Client: Which surface of the target, a thioredoxin from Hyphomicrobiales, does this nanobody cover?

The target is: MASVIVDINNFQSEVLESAAPVVVDFWAEWCDPCKMIAPSLEEISVEMEGKIKVAKLNIDENPELAAQLGVRSIPTLAIFKGGEVADFLVGAKPKTVLLNWISNAA

The starting nanobody is: EVQLVESGGGLVQPGGSLTLSCAASGFTVSDAFMAWYRQAPGKKRELVAGVTVSGRLFYMDSVKGRFTISRDNAKNSVYLQMNSLRAEDTAVYYCAAARGGGVQEFYWGQGTLVTVSS

Backbone model:
Amino acid sequence: MASVIVDINNFQSEVLESAAPVVVDFWAEWCDPCKMIAPSLEEISVEMEGKIKVAKLNIDENPELAAQLGVRSIPTLAIFKGGEVADFLVGAKPKTVLLNWISNAA
Amino acid sequence: EVQLVESGGGLVQPGGSLTLSCAASGFTVSDAFMAWYRQAPGKKRELVAGVTVSGRLFYMDSVKGRFTISRDNAKNSVYLQMNSLRAEDTAVYYCAAARGGGVQEFYWGQGTLVTVSS
Repeated sequence: MASVIVDINNFQSEVLESAAPVVVDFWAEWCDPCKMIAPSLEEISVEMEGKIKVAKLNIDENPELAAQLGVRSIPTLAIFKGGEVADFLVGAKPKTVLLNWISNAA
Repeated sequence: EVQLVESGGGLVQPGGSLTLSCAASGFTVSDAFMAWYRQAPGKKRELVAGVTVSGRLFYMDSVKGRFTISRDNAKNSVYLQMNSLRAEDTAVYYCAAARGGGVQEFYWGQGTLVTVSS
């Protein structure tokens, strides 16, 4: 399992200060479409190890951080490069769509 | 237009009971994740109880056995029965909905204040 759990306490170091692009998965325990894409994201985190980092952010545990980043729906993926958001992808998507989006935005 | 209107908040003594109501319009409550969140001053908002489209229930640990969420599809409403109230339950309670299939967008009511004090 290559993904990392992020919260308000480690977001700076794990996401904003990361040398590699970081894909942040915004999710909640009750969100069934969030759970549908989770296996695909874990596969991608292993397949792209060393090229990108996958981080998971629970919005019920971090409501202020999610709101500050503009997340109004889930699942949402955000890709960070050099401490800045490069793009968002909203909604559950097949693994091939996720990979294409990550490759284009990274 | 989606609207969520909460009612039933008020002042109650420790050990007392209240029923919160949330009347929904603009969508059918059975097609959404329906939930109650609360926020006390200086605290982060927290999920108190929720019910999914499939009927799966969520409760925070400190309210299990004391609070019950229910959904009345005929009245398009959601309720929170709060029993054995404690001072730590004092907060503004918000009705919330997350609608949709592959994208779940949040909607919030205006909140209703519950004060538990002797």

Consultant: It covers the target's active-site region around W30, the neighbouring loops at R72 to P75 and G91 to A92, and a patch from I59 to P63. Numbering runs sequentially along each chain, without an antibody scheme. Every structure and binding effect discussed here is computed, not measured. Each mutant is compared with the best design so far, the template.

Client: What does G102Y do in the binder's CDR3?

Consultant: It is predicted to strengthen binding greatly. Glycine offers only a backbone hydrogen bond to target A92. Tyrosine keeps that bond and packs against target M36 and A92, probably helping by covering nonpolar surface. Binder Q104 also gains packing on target I74. This mutant becomes the template.

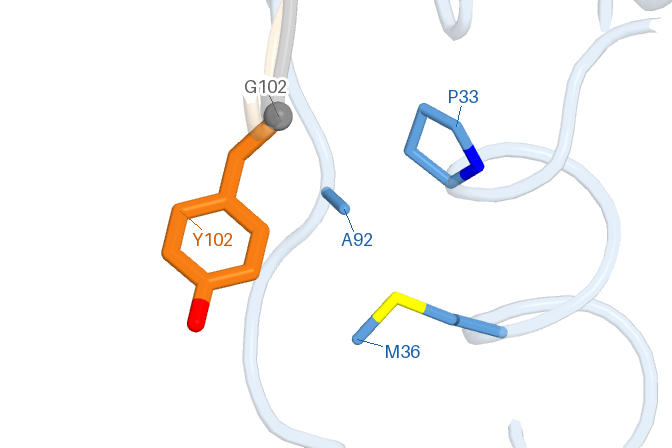
G102Y near target P33, M36 and A92, with the old side chain gray, the new one orange and target residues blue. Throughout, dashed lines are the polar contacts of just the one model drawn; the description keeps to bonds found in a majority of the models.

Client: And F58Y, in CDR2?

Consultant: That ranks worse, so F58 stays. Either ring rests against target E29 and W30, and tyrosine adds a hydrogen bond to the E29 backbone. The contacts don't explain the loss, though the bond may not repay stripping water from the hydroxyl.

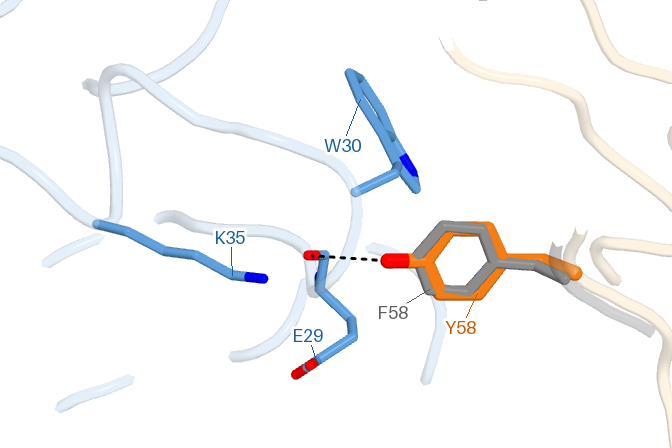
F58Y beside target E29, W30 and K35.

Client: How does E105T fare in CDR3?

Consultant: It is expected to help, and joins the template. Glutamate only grazes target R72 and S73, whereas the shorter threonine hydrogen-bonds to S73. That apparently outweighs binder F106 losing its packing against those two residues.

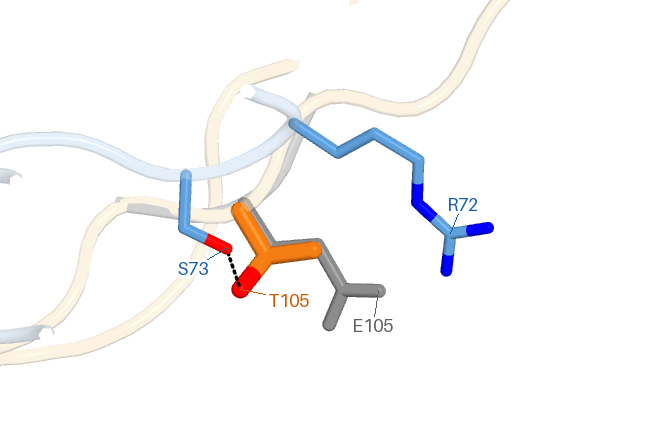
E105T with target R72 and S73.

Client: What about F58Y/Y102F together?

Consultant: The pair is predicted to weaken binding and is dropped. Binder Y58 again bonds to the target's E29 backbone, while F102 retains tyrosine's contacts with target M36 and A92. Since F58Y ranks worse alone, the loss can't be pinned on Y102F.

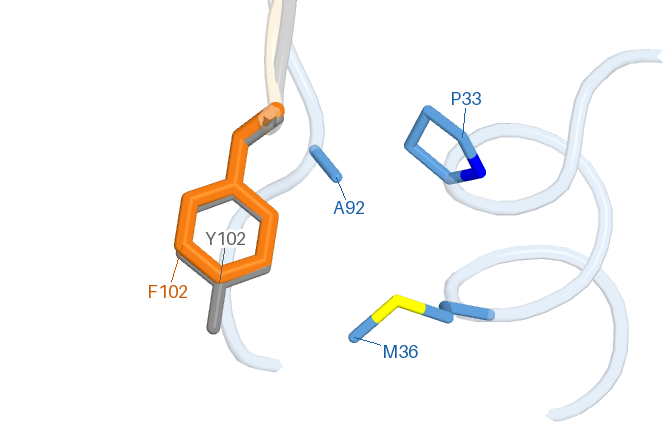
The Y102F mutation near target P33, M36 and A92.

Client: What happens with Q104S in CDR3?

Consultant: It ranks far worse. The template's glutamine lies against target P33 and I74, with a backbone hydrogen bond to I74. Serine may be too short to fill that space, but the mutant has no reliable modelled pose to show it.

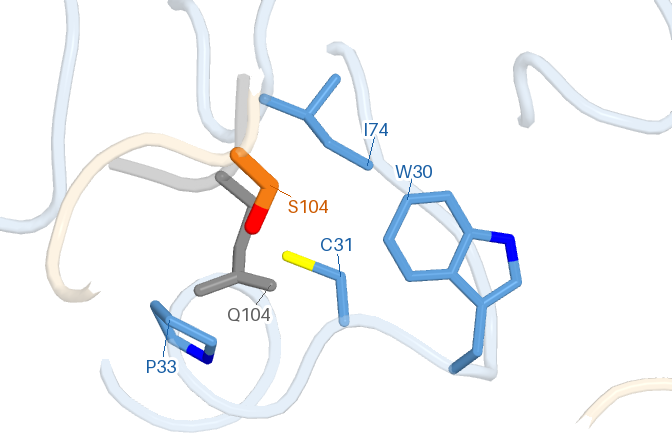
Q104S among target W30, C31, P33 and I74.

Client: And F106R, further along that loop?

Consultant: It is predicted to be very damaging. Phenylalanine sits against target W30, I59 and I74, and its backbone bonds to R72. The mutant's placement is uncertain, but this hydrophobic patch probably suits a charged side chain poorly. F106 stays.

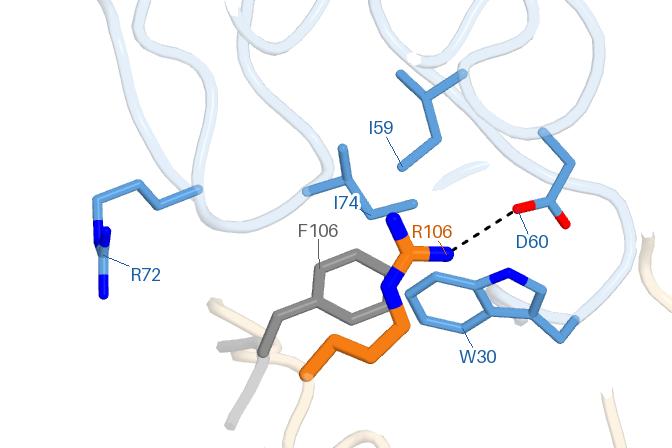
F106R with target W30, I59, D60, R72 and I74.

Client: What does T105S do?

Consultant: It is expected to hurt badly, so threonine remains. Serine has a hydroxyl like the one presumably bonding to target S73, yet no dependable pose emerges. Threonine's extra methyl may orient that hydroxyl or steady the loop.

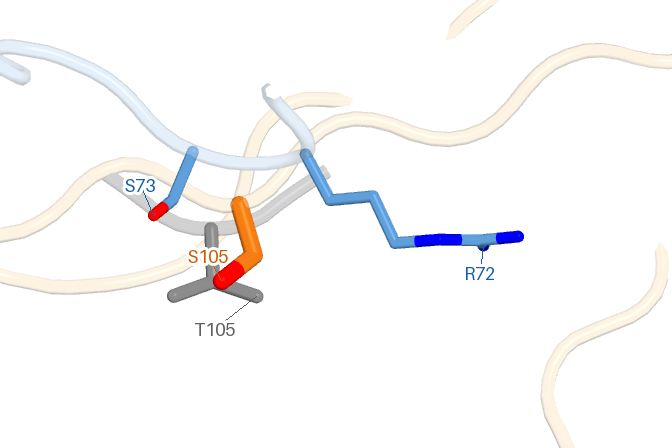
T105S beside target R72 and S73.

Client: How about F33P, in the binder's CDR1?

Consultant: That ranks far below the template. It removes a ring that leans on target W30, and proline could also distort the binder's backbone. Both explanations are inferences, because the mutant can't be placed with confidence.

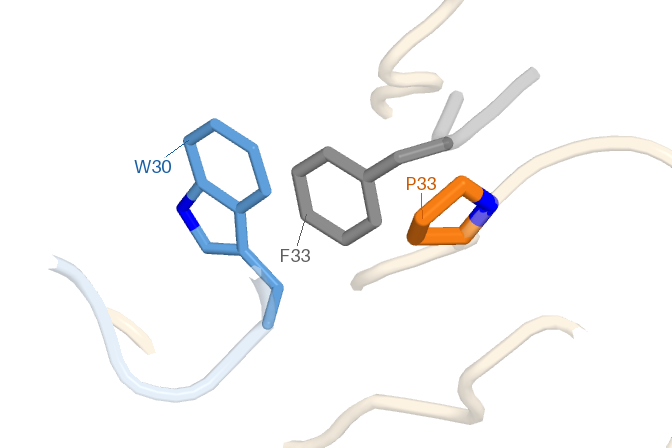
F33P next to target W30.

Client: And A98D, at the base of CDR3?

Consultant: Binding is predicted to weaken sharply, so A98 is kept. Alanine's small methyl touches target W30. The new contacts are uncertain, but aspartate would probably bury a charge against that ring.

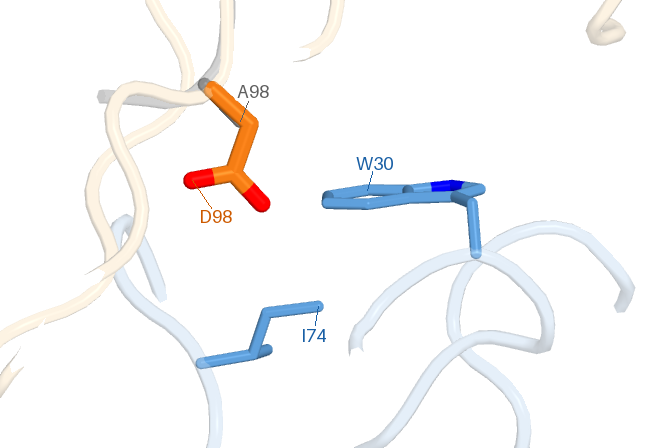
A98D laid onto the template's pose, with target W30 and I74.

Client: What comes of Q104N?

Consultant: It is expected to hurt greatly and is set aside. Asparagine keeps the amide but is one carbon shorter, and like serine it yields no trustworthy pose. Reaching as far as target P33 may matter more than having an amide.

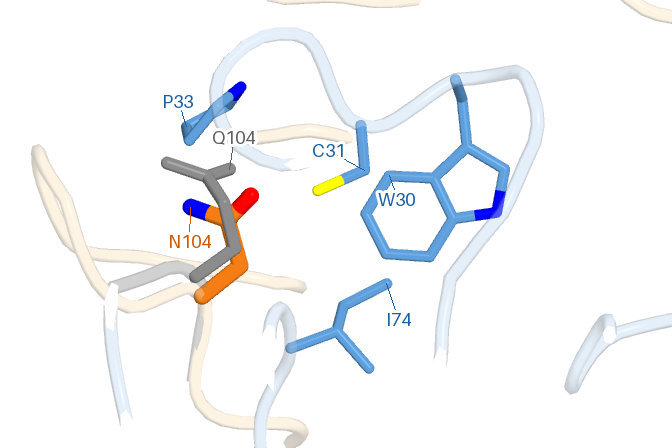
Q104N among target W30, C31, P33 and I74.

Client: What about R56S, in CDR2?

Consultant: It ranks worse. Arginine forms a salt bridge with target D32, although it also lies near the positive K35. Serine makes no lasting contact, suggesting that losing the bridge costs more than relieving the repulsion gains.

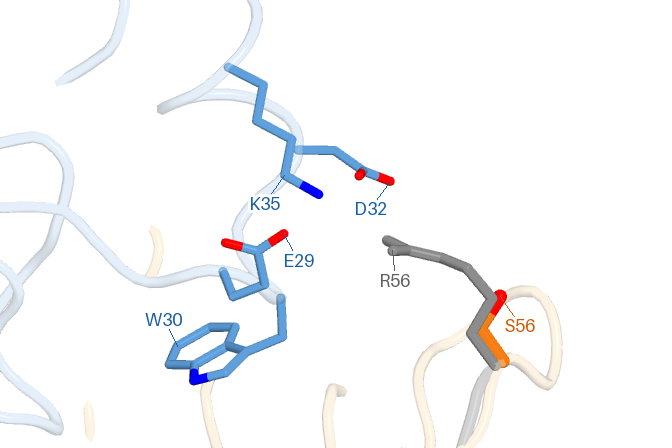
R56S near target E29, W30, D32 and K35.

Client: How does F33M compare with the template?

Consultant: It is predicted to be highly damaging. Methionine still meets target W30, but binder F58 loses its packing on target E29. The flexible chain may fit this cluster less closely than phenylalanine does.

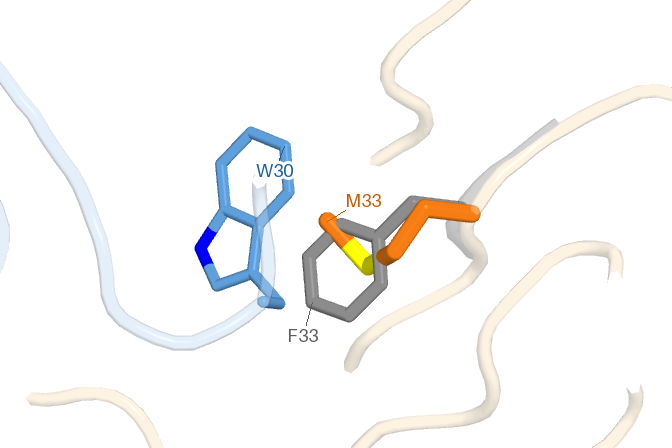
F33M beside target W30.

Client: And R56I?

Consultant: That ranks far worse, so R56 stays. Isoleucine loses the bridge to target D32 and finds no stable partner, while binder L47 loses contact with target D60. Why it fares worse than serine is unclear, though its branched shape may fit CDR2 poorly.

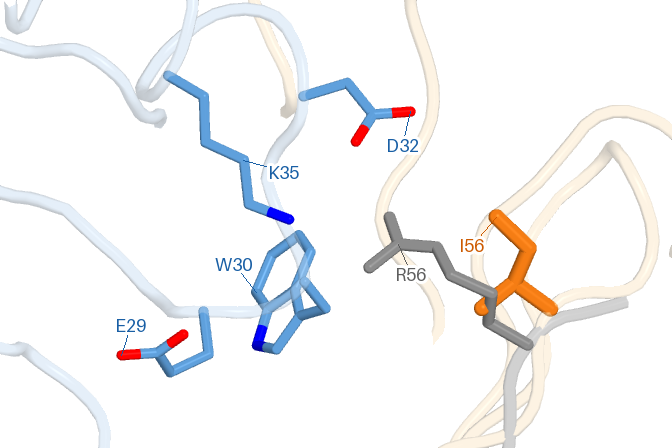
R56I with target E29, W30, D32 and K35.

Client: What does Q104Y do?

Consultant: It is predicted to be advantageous and enters the template. Where glutamine packs against target P33 and I74, tyrosine covers W30, C31 and P33, keeping the backbone bond to I74. Binder V103 loses contact with target V90, but the ring's broad fit against the active site seems to compensate.

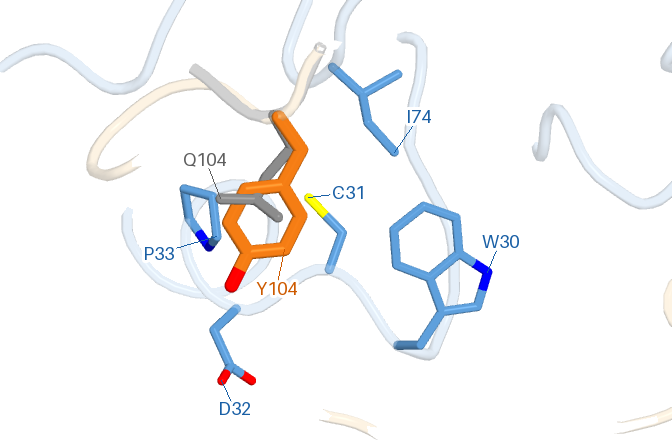
Q104Y among target W30, C31, D32, P33 and I74.

Client: What about V103T/T105E in CDR3?

Consultant: Together they are predicted to weaken binding greatly, and the template stands. Valine's packing on target G91 gives way to glancing contacts, and glutamate loses the hydrogen bond to target S73. Binder F106 regains packing on target R72 and S73 but loses its backbone bond to R72. T105E undoes an earlier gain, making it the likelier cause, though this mutant can't separate the two.

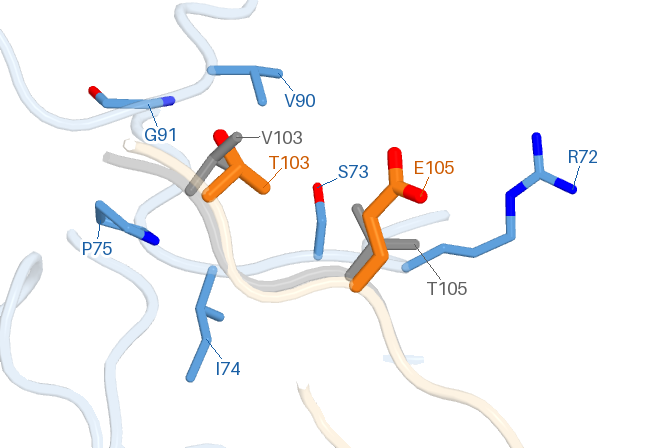
V103T/T105E with target R72, S73, I74, P75, V90 and G91.

Client: How does F33Y fare in CDR1?

Consultant: It is expected to hurt severely, so F33 stays. Tyrosine rests on target W30 as phenylalanine does, but contacts change elsewhere. Binder Y102 loses its packing on target M36 and its backbone bond to A92. In the binder's framework, Y37 and R45 replace K44 against target P63, and binder Q39 gains a hydrogen bond to target E64. The added hydroxyl may shift the whole nanobody, loosening the hold of CDR3.

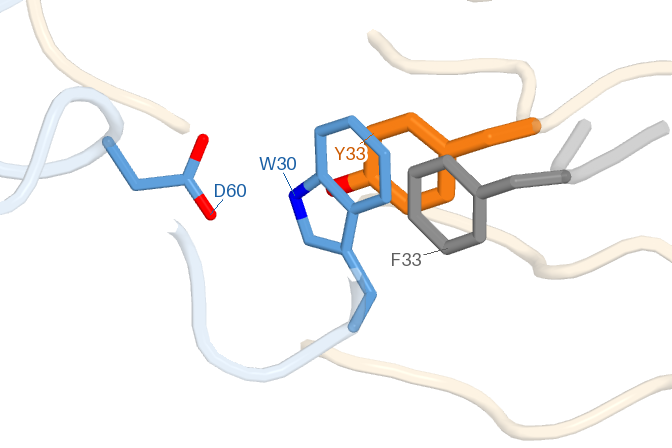
F33Y with target W30 and D60.

Client: And V103T/F106I?

Consultant: This pair ranks better and becomes the template. Threonine rests on target G91 as valine does. Isoleucine keeps the contact with target W30 and the backbone bond to R72, but gives up I59 and I74, and binder L47 loses its packing on target D60. These contacts don't explain the gain, and neither mutation can be credited alone.

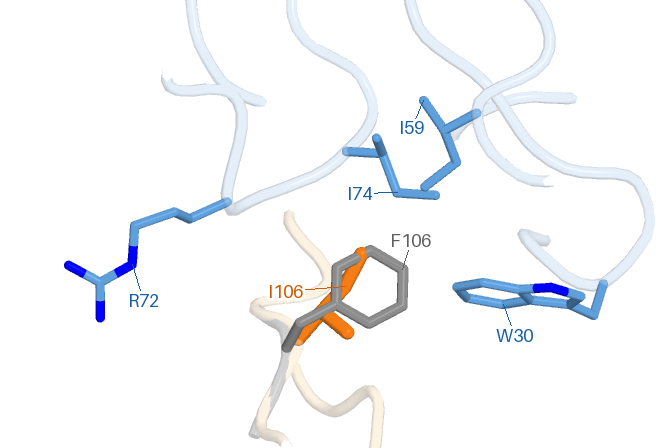
The F106I mutation near target W30, I59, R72 and I74.

Client: Which design is best overall?

Consultant: The one carrying G102Y/V103T/Q104Y/E105T/F106I. It ranks far better than the start, and its interface is predicted with confidence.

Its sequence is: EVQLVESGGGLVQPGGSLTLSCAASGFTVSDAFMAWYRQAPGKKRELVAGVTVSGRLFYMDSVKGRFTISRDNAKNSVYLQMNSLRAEDTAVYYCAAARGGYTYTIYWGQGTLVTVSS

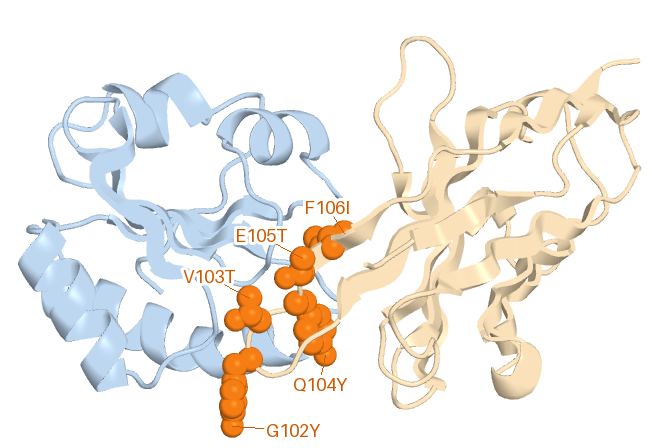
The final complex, with the target pale blue, the binder pale orange and side chains that differ from the start as orange spheres.

Client: So what does this target want from a binder?

Consultant: The predictions favor surrounding target W30 with aromatic and nonpolar side chains, here binder F33, F58, A98, Y104 and I106. CDR3 also anchors itself through backbone hydrogen bonds from positions 102, 104 and 106 to target A92, I74 and R72. Along that loop, the preference is for a ring at 102 to cover target M36, tyrosine at 104, threonine at 105 to reach target S73, and a hydrophobic residue at 106. T103 and I106 are supported only as a pair.

At the edge, binder Y37 and K44 hydrogen-bond to target D60 and E61, though no mutant probes them. Arginine is favored over serine or isoleucine at 56, but its salt bridge is absent from the final model, so that explanation stays tentative.

The predictions argue against charges at 98 and 106, short side chains at 104, and serine or glutamate at 105. They also favor leaving both binder F33 and F58 as phenylalanine, since even an added hydroxyl is expected to hurt.